The target is ribosome-associated inhibitor A from Vibrio, possibly a single domain of it: MKLNITGKNIDVTSAIRNHIESKFKKLEKWQVDLISCQATFSEEPNKQKKFEASIRVPKGQLTASAVHEDLYVAINEVEQKLGRQLNKYSHKHEAKRGVTPIPLEEE

The starting binder is an antibody Fv with heavy and light variable domains: VH: QVQLQESGPGLVQPSQSLSITCTVSGFSLTSYLVHWVRQSPGKGLEWLGVIAYNGATEYNAAFISRLSISKDNSKSQVFFKMNSLQTNDTAIYFCVRDLDFSFGLAYWGQGTLVTVSA VL: DVLMTQTPLSLPVSLGDQASISCRSSQTLNGGLSFNFFEWYLQKPGQSPKLLIYKASDRFSGVPDRFSGSGSGTDFTLKISRVEAADLGVYYCFQSVYDPPTFGGGTKLEIK

Predicted structure:
């Protein structure tokens, strides 16, 4: 899954980017056509970090957010919330037997 | 330089199918989304659909029964096919590269005029 | 479908004037996130549309700082602080929060 990742007053390091991409790759297991994904970090009061994400699917947009002092915890919470939404979405659509989504390929 | 160029038939008779090829350069189809948009005097700008970097598609529900978008990554080509054209399908058809996996329509082709007349 | 209503339909100006163009959506576009899936485009005569503003307020590469976008929810505004001849044409708003993504009907910026 390819992602647009932006930081508002937080530096998006390669380590942070790799962690998000690794966690969100697990969302492909639901075999739902993932059109695009956007994610944003922001600083909140009291040393809190906010992580927000949006995934566009055919005829839908799935969103989640989380706030935590540890940015990696916020990322994990958002991935879990999106996973539950994708699970519900996949039950509205019959998955074709034997069809496996093609993994994201590099250029 | 990011470039997109549409190649279409120009004139189509009612009830026939429309095929347009979008040839891209300056970016890889495995890295960006390509949208299709048309512009007509009666309805203005209409978003028709998108093909993602991974081949997944989304269509405007008004067109889903007669629209198909596909691509060949190795040829840097996106294919637009629409069946059962009528005179109100007369429009300029554009292929458009997305802005970094958002639905921001950043880079447009020059467009190809398709006229549907009896 | 989300209706995007632009006002005015035509905006006559003199060069150097400030211009303000409005877009109202039939549904709130916030989506529960801090970022907006809302854009402004300019189409000059004989040309394809060009992206000006994305995420409601961010200028696309190469767009002069005399263009500014603002708004949230249902009401969005594009302002041009000093209109130049190169700014003339038709402006369109666009939302991609709800399916299908939809454009406004356009606002023509023209000389008095």
């Amino acid at each position: 899954m390819k992602l647009n990742i932006t930081g508002k007053n937080i530096d998006v390091t390669s380590a942070i980017r790799n962690h998000i991409e690794s966690k969100f790759k697990k969302l492909e297991k639901w075999q739902v056509d993932l059109i695009s994904c956007q994610a944003t970090f922001s600083e909140e009061p009291n040393k809190q970090k906010k992580f927000e994400a949006s995934i566009r699917v055919p005829k839908g947009q799935l969103t989640a957010s989380a706030v935590h002092e540890d940015l990696y915890v916020a990322i994990n919470e958002v991935e879990q919330k999106l996973g539950r939404q994708l699970n519900k979405y996949s039950h509205k659509h019959e998955a074709k037997r034997g069809v496996t989504p093609i993994p994201l390929e590099e250029e | 330089q990011v470039q997109l160029q549409e190649s279409g038939p120009g004139l189509v008779q009612p009830s026939q199918s429309l095929s347009i090829t979008c040839t891209v350069s300056g970016f890889s189809l495995t890295s960006y989304l390509v949208h299709w948009v048309r512009q007509s005097p009666g309805k203005g700008l209409e978003w028709l659909g998108v093909i993602a970097y991974n081949g997944a598609t989304e269509y405007n529900a008004a067109f889903i029964s007669r629209l198909s978008i596909s691509k060949d990554n190795s040829k840097s080509q996106v294919f637009f096919k629409m069946n059962s054209l009528q005179t109100n399908d007369t429009a300029i058809y554009f292929c458009v590269r997305d802005l970094d996996f958002s639905f921001g329509l950043a880079y447009w082709g020059q467009g190809t005029l398709v006229t549907v007349s009896a | 479908d989300v209706l995007m209503t632009q006002t005015p339909l035509s905006l006559p100006v003199s060069l150097g004037d400030q211009a303000s163009i409005s877009c109202r959506s039939s549904q709130t576009l916030n989506g529960g996130l801090s970022f907006n899936f809302f854009e402004w485009y300019l189409q000059k005569p004989g040309q394809s549309p060009k992206l000006l503003i994305y995420k409601a307020s961010d200028r696309f590469s190469g767009v002069p700082d005399r263009f500014s976008g603002s708004g949230s929810g249902t009401d969005f505004t594009l302002k041009i602080s000093r209109v130049e001849a190169a700014d003339l044409g038709v402006y369109y708003c666009f939302q991609s929060v709800y399916d299908p993504p939809t454009f406004g009907g356009g606002t023509k910026l023209e000389i008095k």

The site spans several target strands and neighboring loops. The heavy chain lies against target K2, N4 and D33 to S36, the light chain meets target E52, S54, Q61 and T63, and both reach target R56. Residues are numbered sequentially along each chain, not by an antibody convention. All structures and binding effects here are computed rather than measured, and they may be mistaken. Each mutant is compared with the parent sequence, meaning the best design up to that point.

The first mutant combines Y to Q at heavy position 53 with F to L at light position 37. Heavy Y53, in CDR-H2, rests against target K2 and hydrogen bonds to its backbone, while light F37, in CDR-L1, lies over target S54 and Q61. The mutant is predicted to engage the target less strongly than the parent sequence does. No reliable arrangement of the complex emerges. Lost aromatic surface may be responsible, but the two effects cannot be separated.

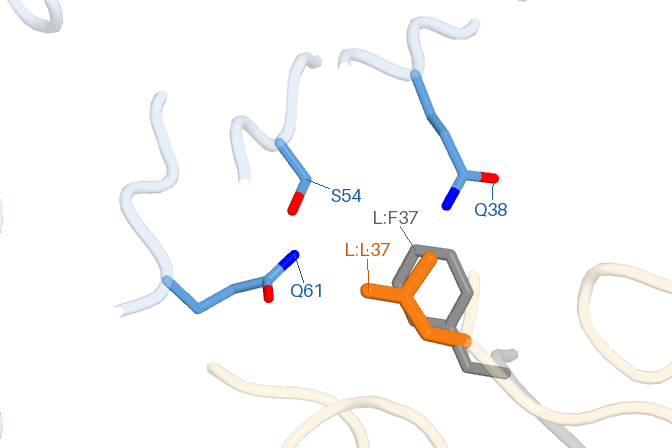
F to L at light position 37 near target Q38, S54 and Q61, with the old side chain gray, the new one orange and target residues blue. Each close-up shows one of several predicted models, with close polar atoms joined by dashes; a bond that most other predictions lack is treated as absent in the text.

The next mutant pairs F to L at heavy position 101 with F to L at light position 37. Heavy F101, in CDR-H3, leans on target K2, and its backbone hydrogen bonds to target S36. Relative to the parent sequence, the pair greatly weakens the predicted association. The binding geometry is uncertain. Leucine keeps the hydrophobic character of phenylalanine but not its flat shape, which could matter at either position.

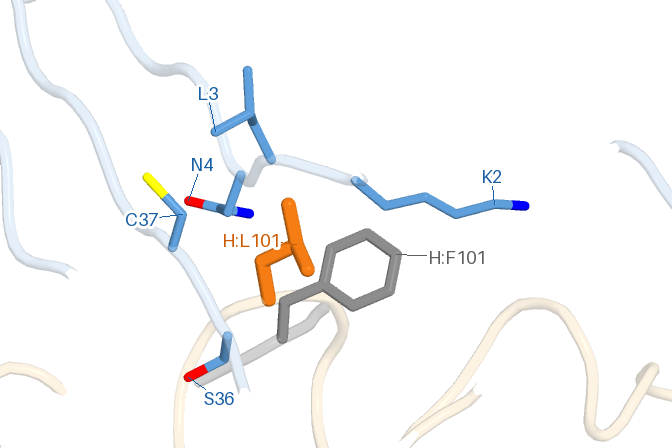
F to L at heavy position 101, overlaid on the parent pose, near target K2, L3 and S36.

Now consider S to F at light position 34. This CDR-L1 serine hydrogen bonds to target E52 through both backbone and side chain. The predicted result is that binding deteriorates sharply. The complex cannot be placed with confidence, but a likely explanation is that a bulky nonpolar ring cannot replace a hydroxyl as the partner of a glutamate.

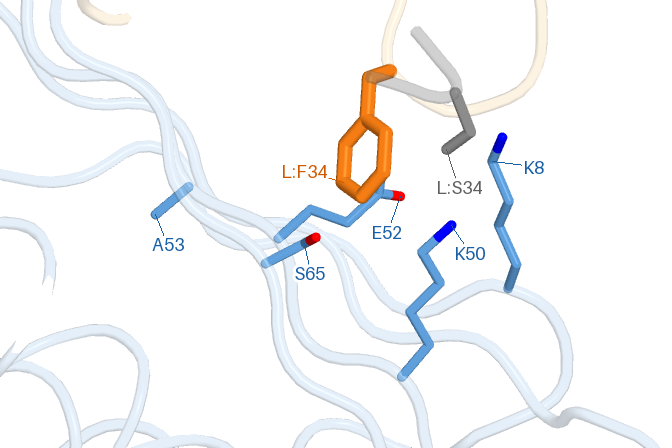
S to F at light position 34, overlaid on the parent pose, near target K50, E52 and A53.

Another mutant carries T to D at heavy position 30 and S to H at heavy position 102. The backbone of heavy T30, in CDR-H1, hydrogen bonds to target K2, and heavy S102, in CDR-H3, only grazes target Q38. Given these substitutions, the model expects diminished binding. It offers no dependable contacts to show whether the added charge or the larger ring is responsible.

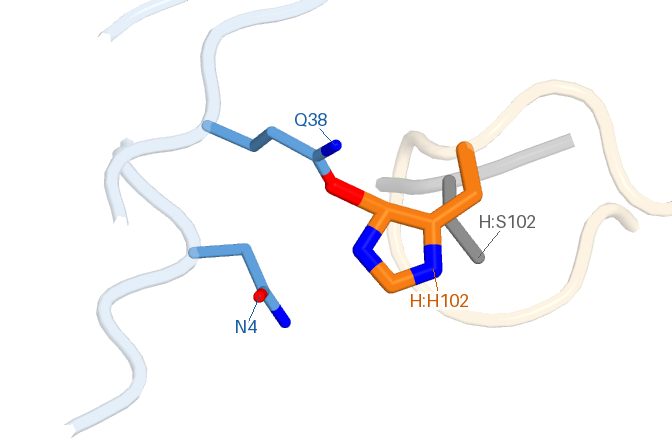
S to H at heavy position 102, near target N4 and Q38.

S to V at light position 34 is then combined with F to L at light position 37, altering the residues that meet target E52 and target S54 and Q61, respectively. This mutant is predicted to engage the target far less strongly than the parent sequence does. Its placement is unresolved. Valine, like phenylalanine, lacks a hydroxyl for target E52, although the accompanying leucine prevents a firm attribution.

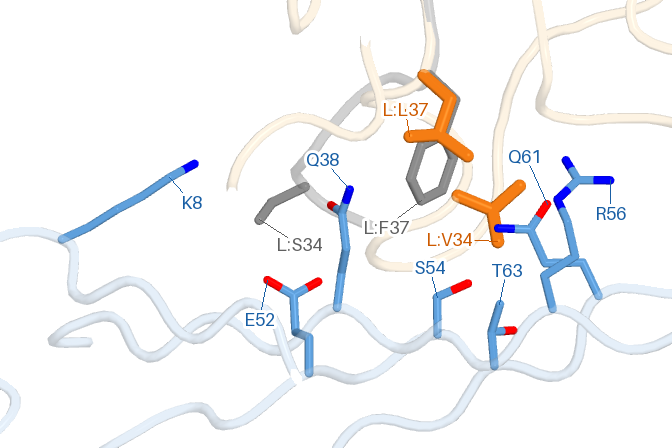
S to V at light position 34 and F to L at light position 37, overlaid on the parent pose, near target E52, S54 and Q61.

The following mutant has S to F at heavy position 28 and A to G at heavy position 56. Heavy S28, in CDR-H1, has no consistent target contact, whereas heavy A56, in CDR-H2, touches target D33. Together the substitutions greatly weaken the modelled association, and no trustworthy structure results. Glycine removes a contacting methyl group and may loosen the loop, but the new phenylalanine could also contribute.

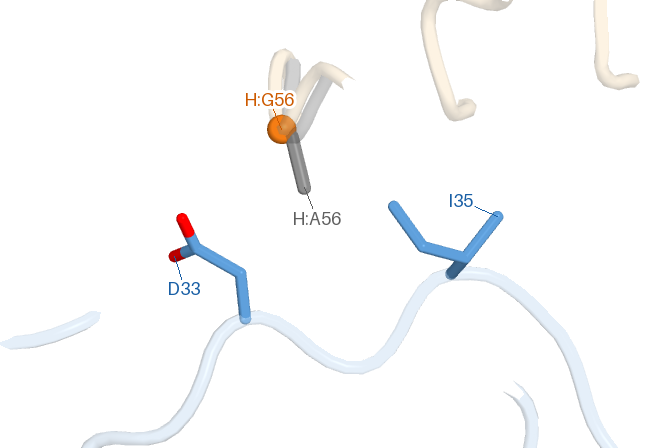
A to G at heavy position 56, overlaid on the parent pose, near target D33 and I35.

Next comes A to T at heavy position 52, where the CDR-H2 alanine sits against target I35. In the prediction, binding deteriorates severely. Without a settled structure the cause is conjectural, but the space beside the isoleucine may fit a methyl group and exclude a branched, partly polar side chain.

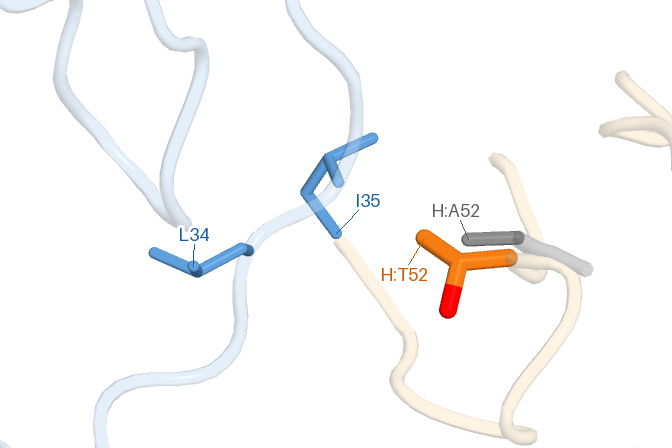
A to T at heavy position 52, overlaid on the parent pose, near target L34 and I35.

Y to S at heavy position 53 is paired with L to A at light position 33. The tyrosine contacts target K2, and the CDR-L1 leucine lies against target T63. For this pair, the model expects much diminished binding and finds no convincing orientation. Both side chains shrink, so lost packing in either chain is a plausible cause.

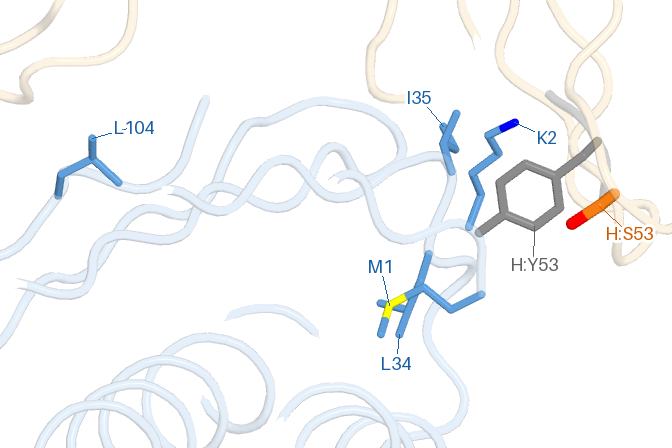
Y to S at heavy position 53, near target M1, K2 and L34.

F to G at light position 37 removes the side chain that covers target S54 and Q61. The mutant is predicted to engage the target much less strongly than the parent sequence does. Its geometry is also uncertain. Because this substitution stands alone, it suggests that the ring supplies important packing or supports the loop, though it does not establish how leucine alone would fare.

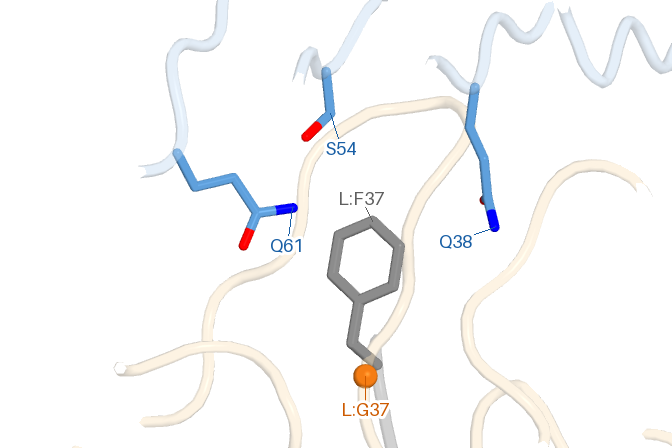
F to G at light position 37, overlaid on the parent pose, near target Q38, S54 and Q61.

The next substitution is S to T at heavy position 102, the residue that skims target Q38. Relative to the parent sequence, it greatly strengthens the predicted association. Threonine nestles against target N4 and Q38, and its backbone hydrogen bonds to the latter, while heavy F101 loses its bond to target S36. The added methyl group probably fills a small gap and may steady the loop. This mutant becomes the parent sequence.

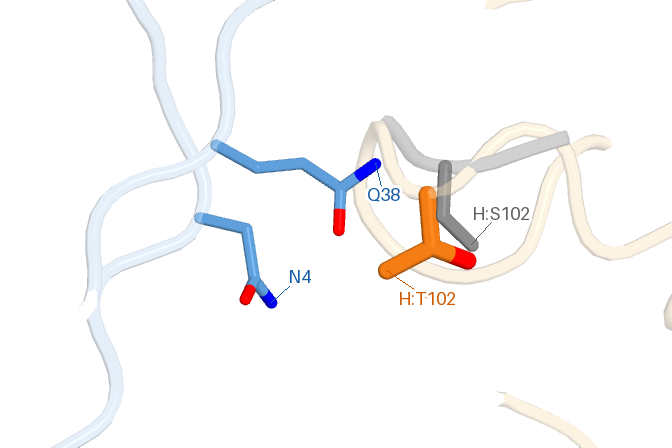
S to T at heavy position 102, near target N4 and Q38.

On this background, F to V at heavy position 101 replaces a ring that now contacts target K2 and L3. The computed outcome is that binding deteriorates sharply. No clear docking arrangement remains. Valine is short and branches close to the backbone, so it may fail to reach the target or may distort CDR-H3.

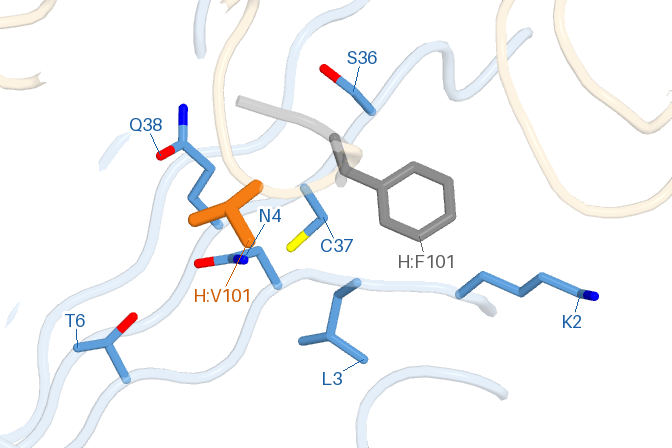
F to V at heavy position 101, overlaid on the parent pose, near target K2, L3 and N4.

V to F at light position 97 changes a CDR-L3 residue that only brushes target Q61. Given this substitution, the model expects improved binding. The phenylalanine lies against target Q61 and T63, probably because its ring spans a distance that valine cannot. Even polar residues offer carbon surface for such packing. The substitution joins heavy T102 in the parent sequence.

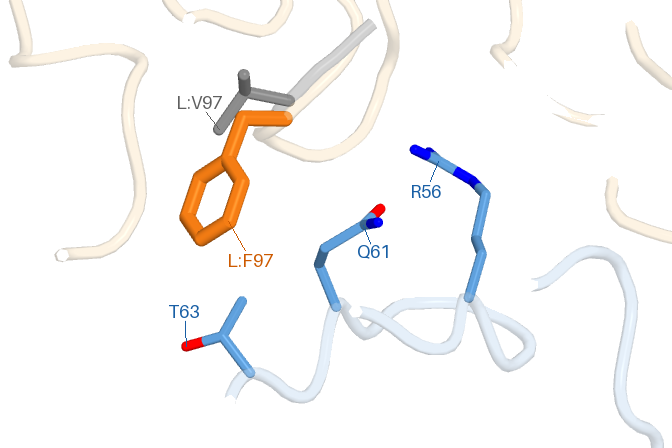
V to F at light position 97, near target R56, Q61 and T63.

A further mutant combines Y to V at heavy position 53 with D to L at heavy position 100. The tyrosine still contacts target K2, and the CDR-H3 aspartate touches target N4, hydrogen bonding through backbone and side chain. The mutant is predicted to engage the target about as strongly as the parent sequence does. Valine makes no lasting contact, and leucine keeps only the backbone bond. Heavy S31 and N54 lose hydrogen bonds to target K2 and L34, and contact with target S36 passes from heavy F103 to heavy F101. The contacts do not explain why these losses cost so little, but heavy Y53 appears dispensable in this context. The parent sequence is retained.

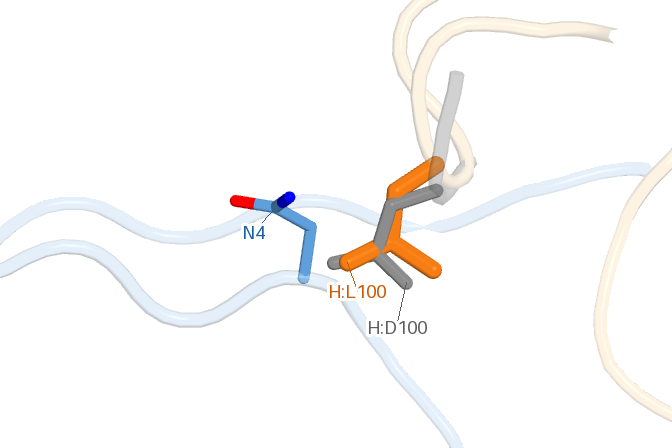
D to L at heavy position 100, beside target N4.

F to L at heavy position 101 is then paired with F to R at heavy position 103, also in CDR-H3. The first ring contacts target K2, L3 and N4, and the second target I35, S36 and R56. The pair weakens the predicted association relative to the parent sequence. Leucine no longer reaches target N4. Arginine hydrogen bonds to target Q61 but gives up target I35 and S36 and brings its positive charge close to target R56. Neighboring contacts also rearrange. Repulsion and lost packing are both plausible causes, and neither substitution is isolated.

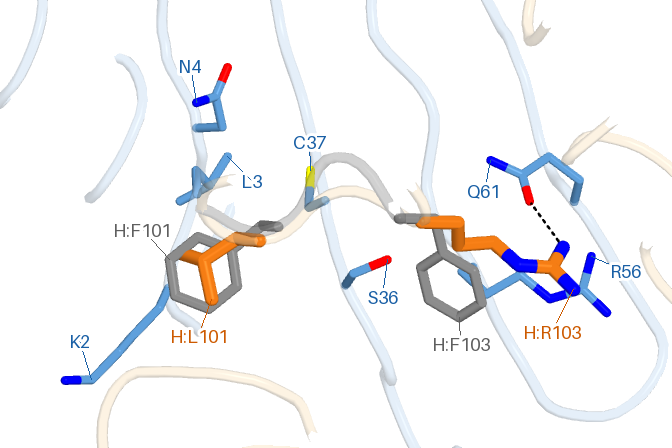
F to L at heavy position 101 and F to R at heavy position 103, near target K2, N4, R56 and Q61.

The next mutant carries F to Q at heavy position 101 and D to S at light position 99. The phenylalanine lies along target K2 to N4. The CDR-L3 aspartate forms a salt bridge with target R56, touches target K59 and hydrogen bonds to the backbone of target G60. Here the prediction is that binding improves. Glutamine hydrogen bonds to the backbone of target K2 and C37 and rests against target K2 and S36, while serine keeps only the contact with target K59. Heavy T102 and F103 lose contact with target N4 and S36, respectively. An amide can satisfy backbone groups as leucine and valine cannot, which may outweigh the lost salt bridge, but the gain belongs to the pair. Both substitutions enter the parent sequence.

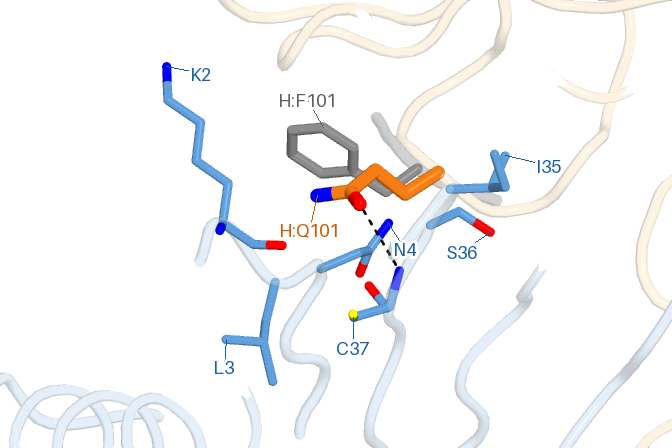
F to Q at heavy position 101, near target K2, S36 and C37.

F to Y at light position 35 adds a hydroxyl to a CDR-L1 ring that sits against target Q38. Given this substitution, the model expects essentially unaltered binding. Tyrosine keeps the same contact, and heavy L33 now touches target S36. The hydroxyl finds no target partner, which probably explains the indifference. The parent sequence stands.

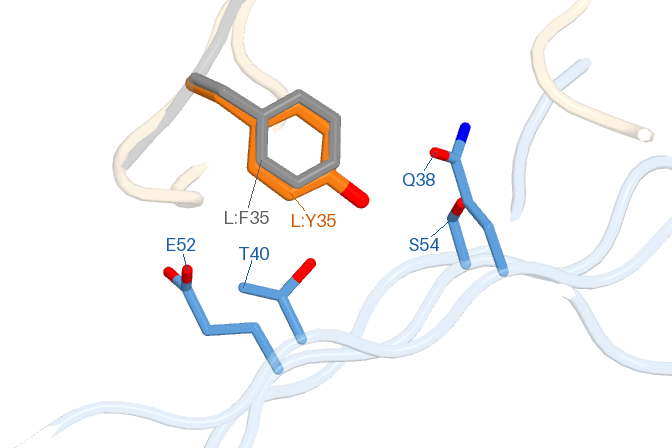
F to Y at light position 35, near target Q38, T40 and E52.

The best design overall carries F to Q at heavy position 101, S to T at heavy position 102, V to F at light position 97 and D to S at light position 99. It has a confidently modelled interface and is predicted to bind far better than the starting antibody: VH: QVQLQESGPGLVQPSQSLSITCTVSGFSLTSYLVHWVRQSPGKGLEWLGVIAYNGATEYNAAFISRLSISKDNSKSQVFFKMNSLQTNDTAIYFCVRDLDQTFGLAYWGQGTLVTVSA VL: DVLMTQTPLSLPVSLGDQASISCRSSQTLNGGLSFNFFEWYLQKPGQSPKLLIYKASDRFSGVPDRFSGSGSGTDFTLKISRVEAADLGVYYCFQSFYSPPTFGGGTKLEIK

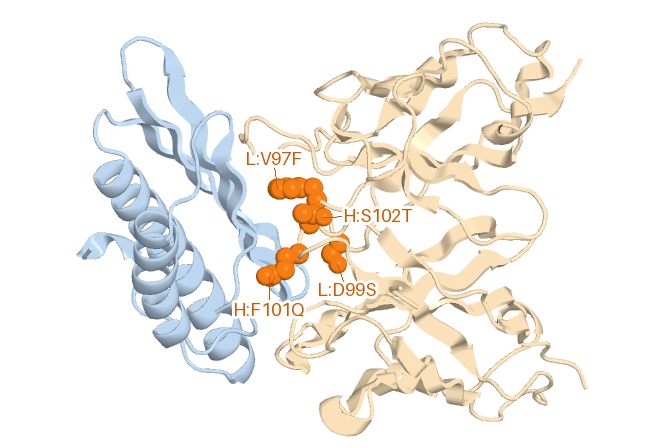
The final complex, with the target pale blue, the binder pale orange and side chains that differ from the start as orange spheres.

Against this target, the predictions favor close fit and well-placed hydrogen bonds. In the heavy chain, they favor a small alanine at position 52 beside target I35 and threonine at position 102, although the threonine's direct contacts are not evident in the final model. At heavy position 101, they favor a glutamine that reaches the backbone of target K2 and C37, at least alongside light S99. Target R56 is met by the carboxylate of heavy E58, the ring of heavy F103 and the backbone of light S96. In the light chain, the predictions favor serine at position 34 for target E52 and aromatic rings at positions 37 and 97 around target Q61, while either phenylalanine or tyrosine serves at position 35. They disfavor added bulk at heavy position 52, valine at heavy position 101, a large nonpolar group at light position 34, loss of the side chain at light position 37 and, more tentatively, positive charge beside target R56.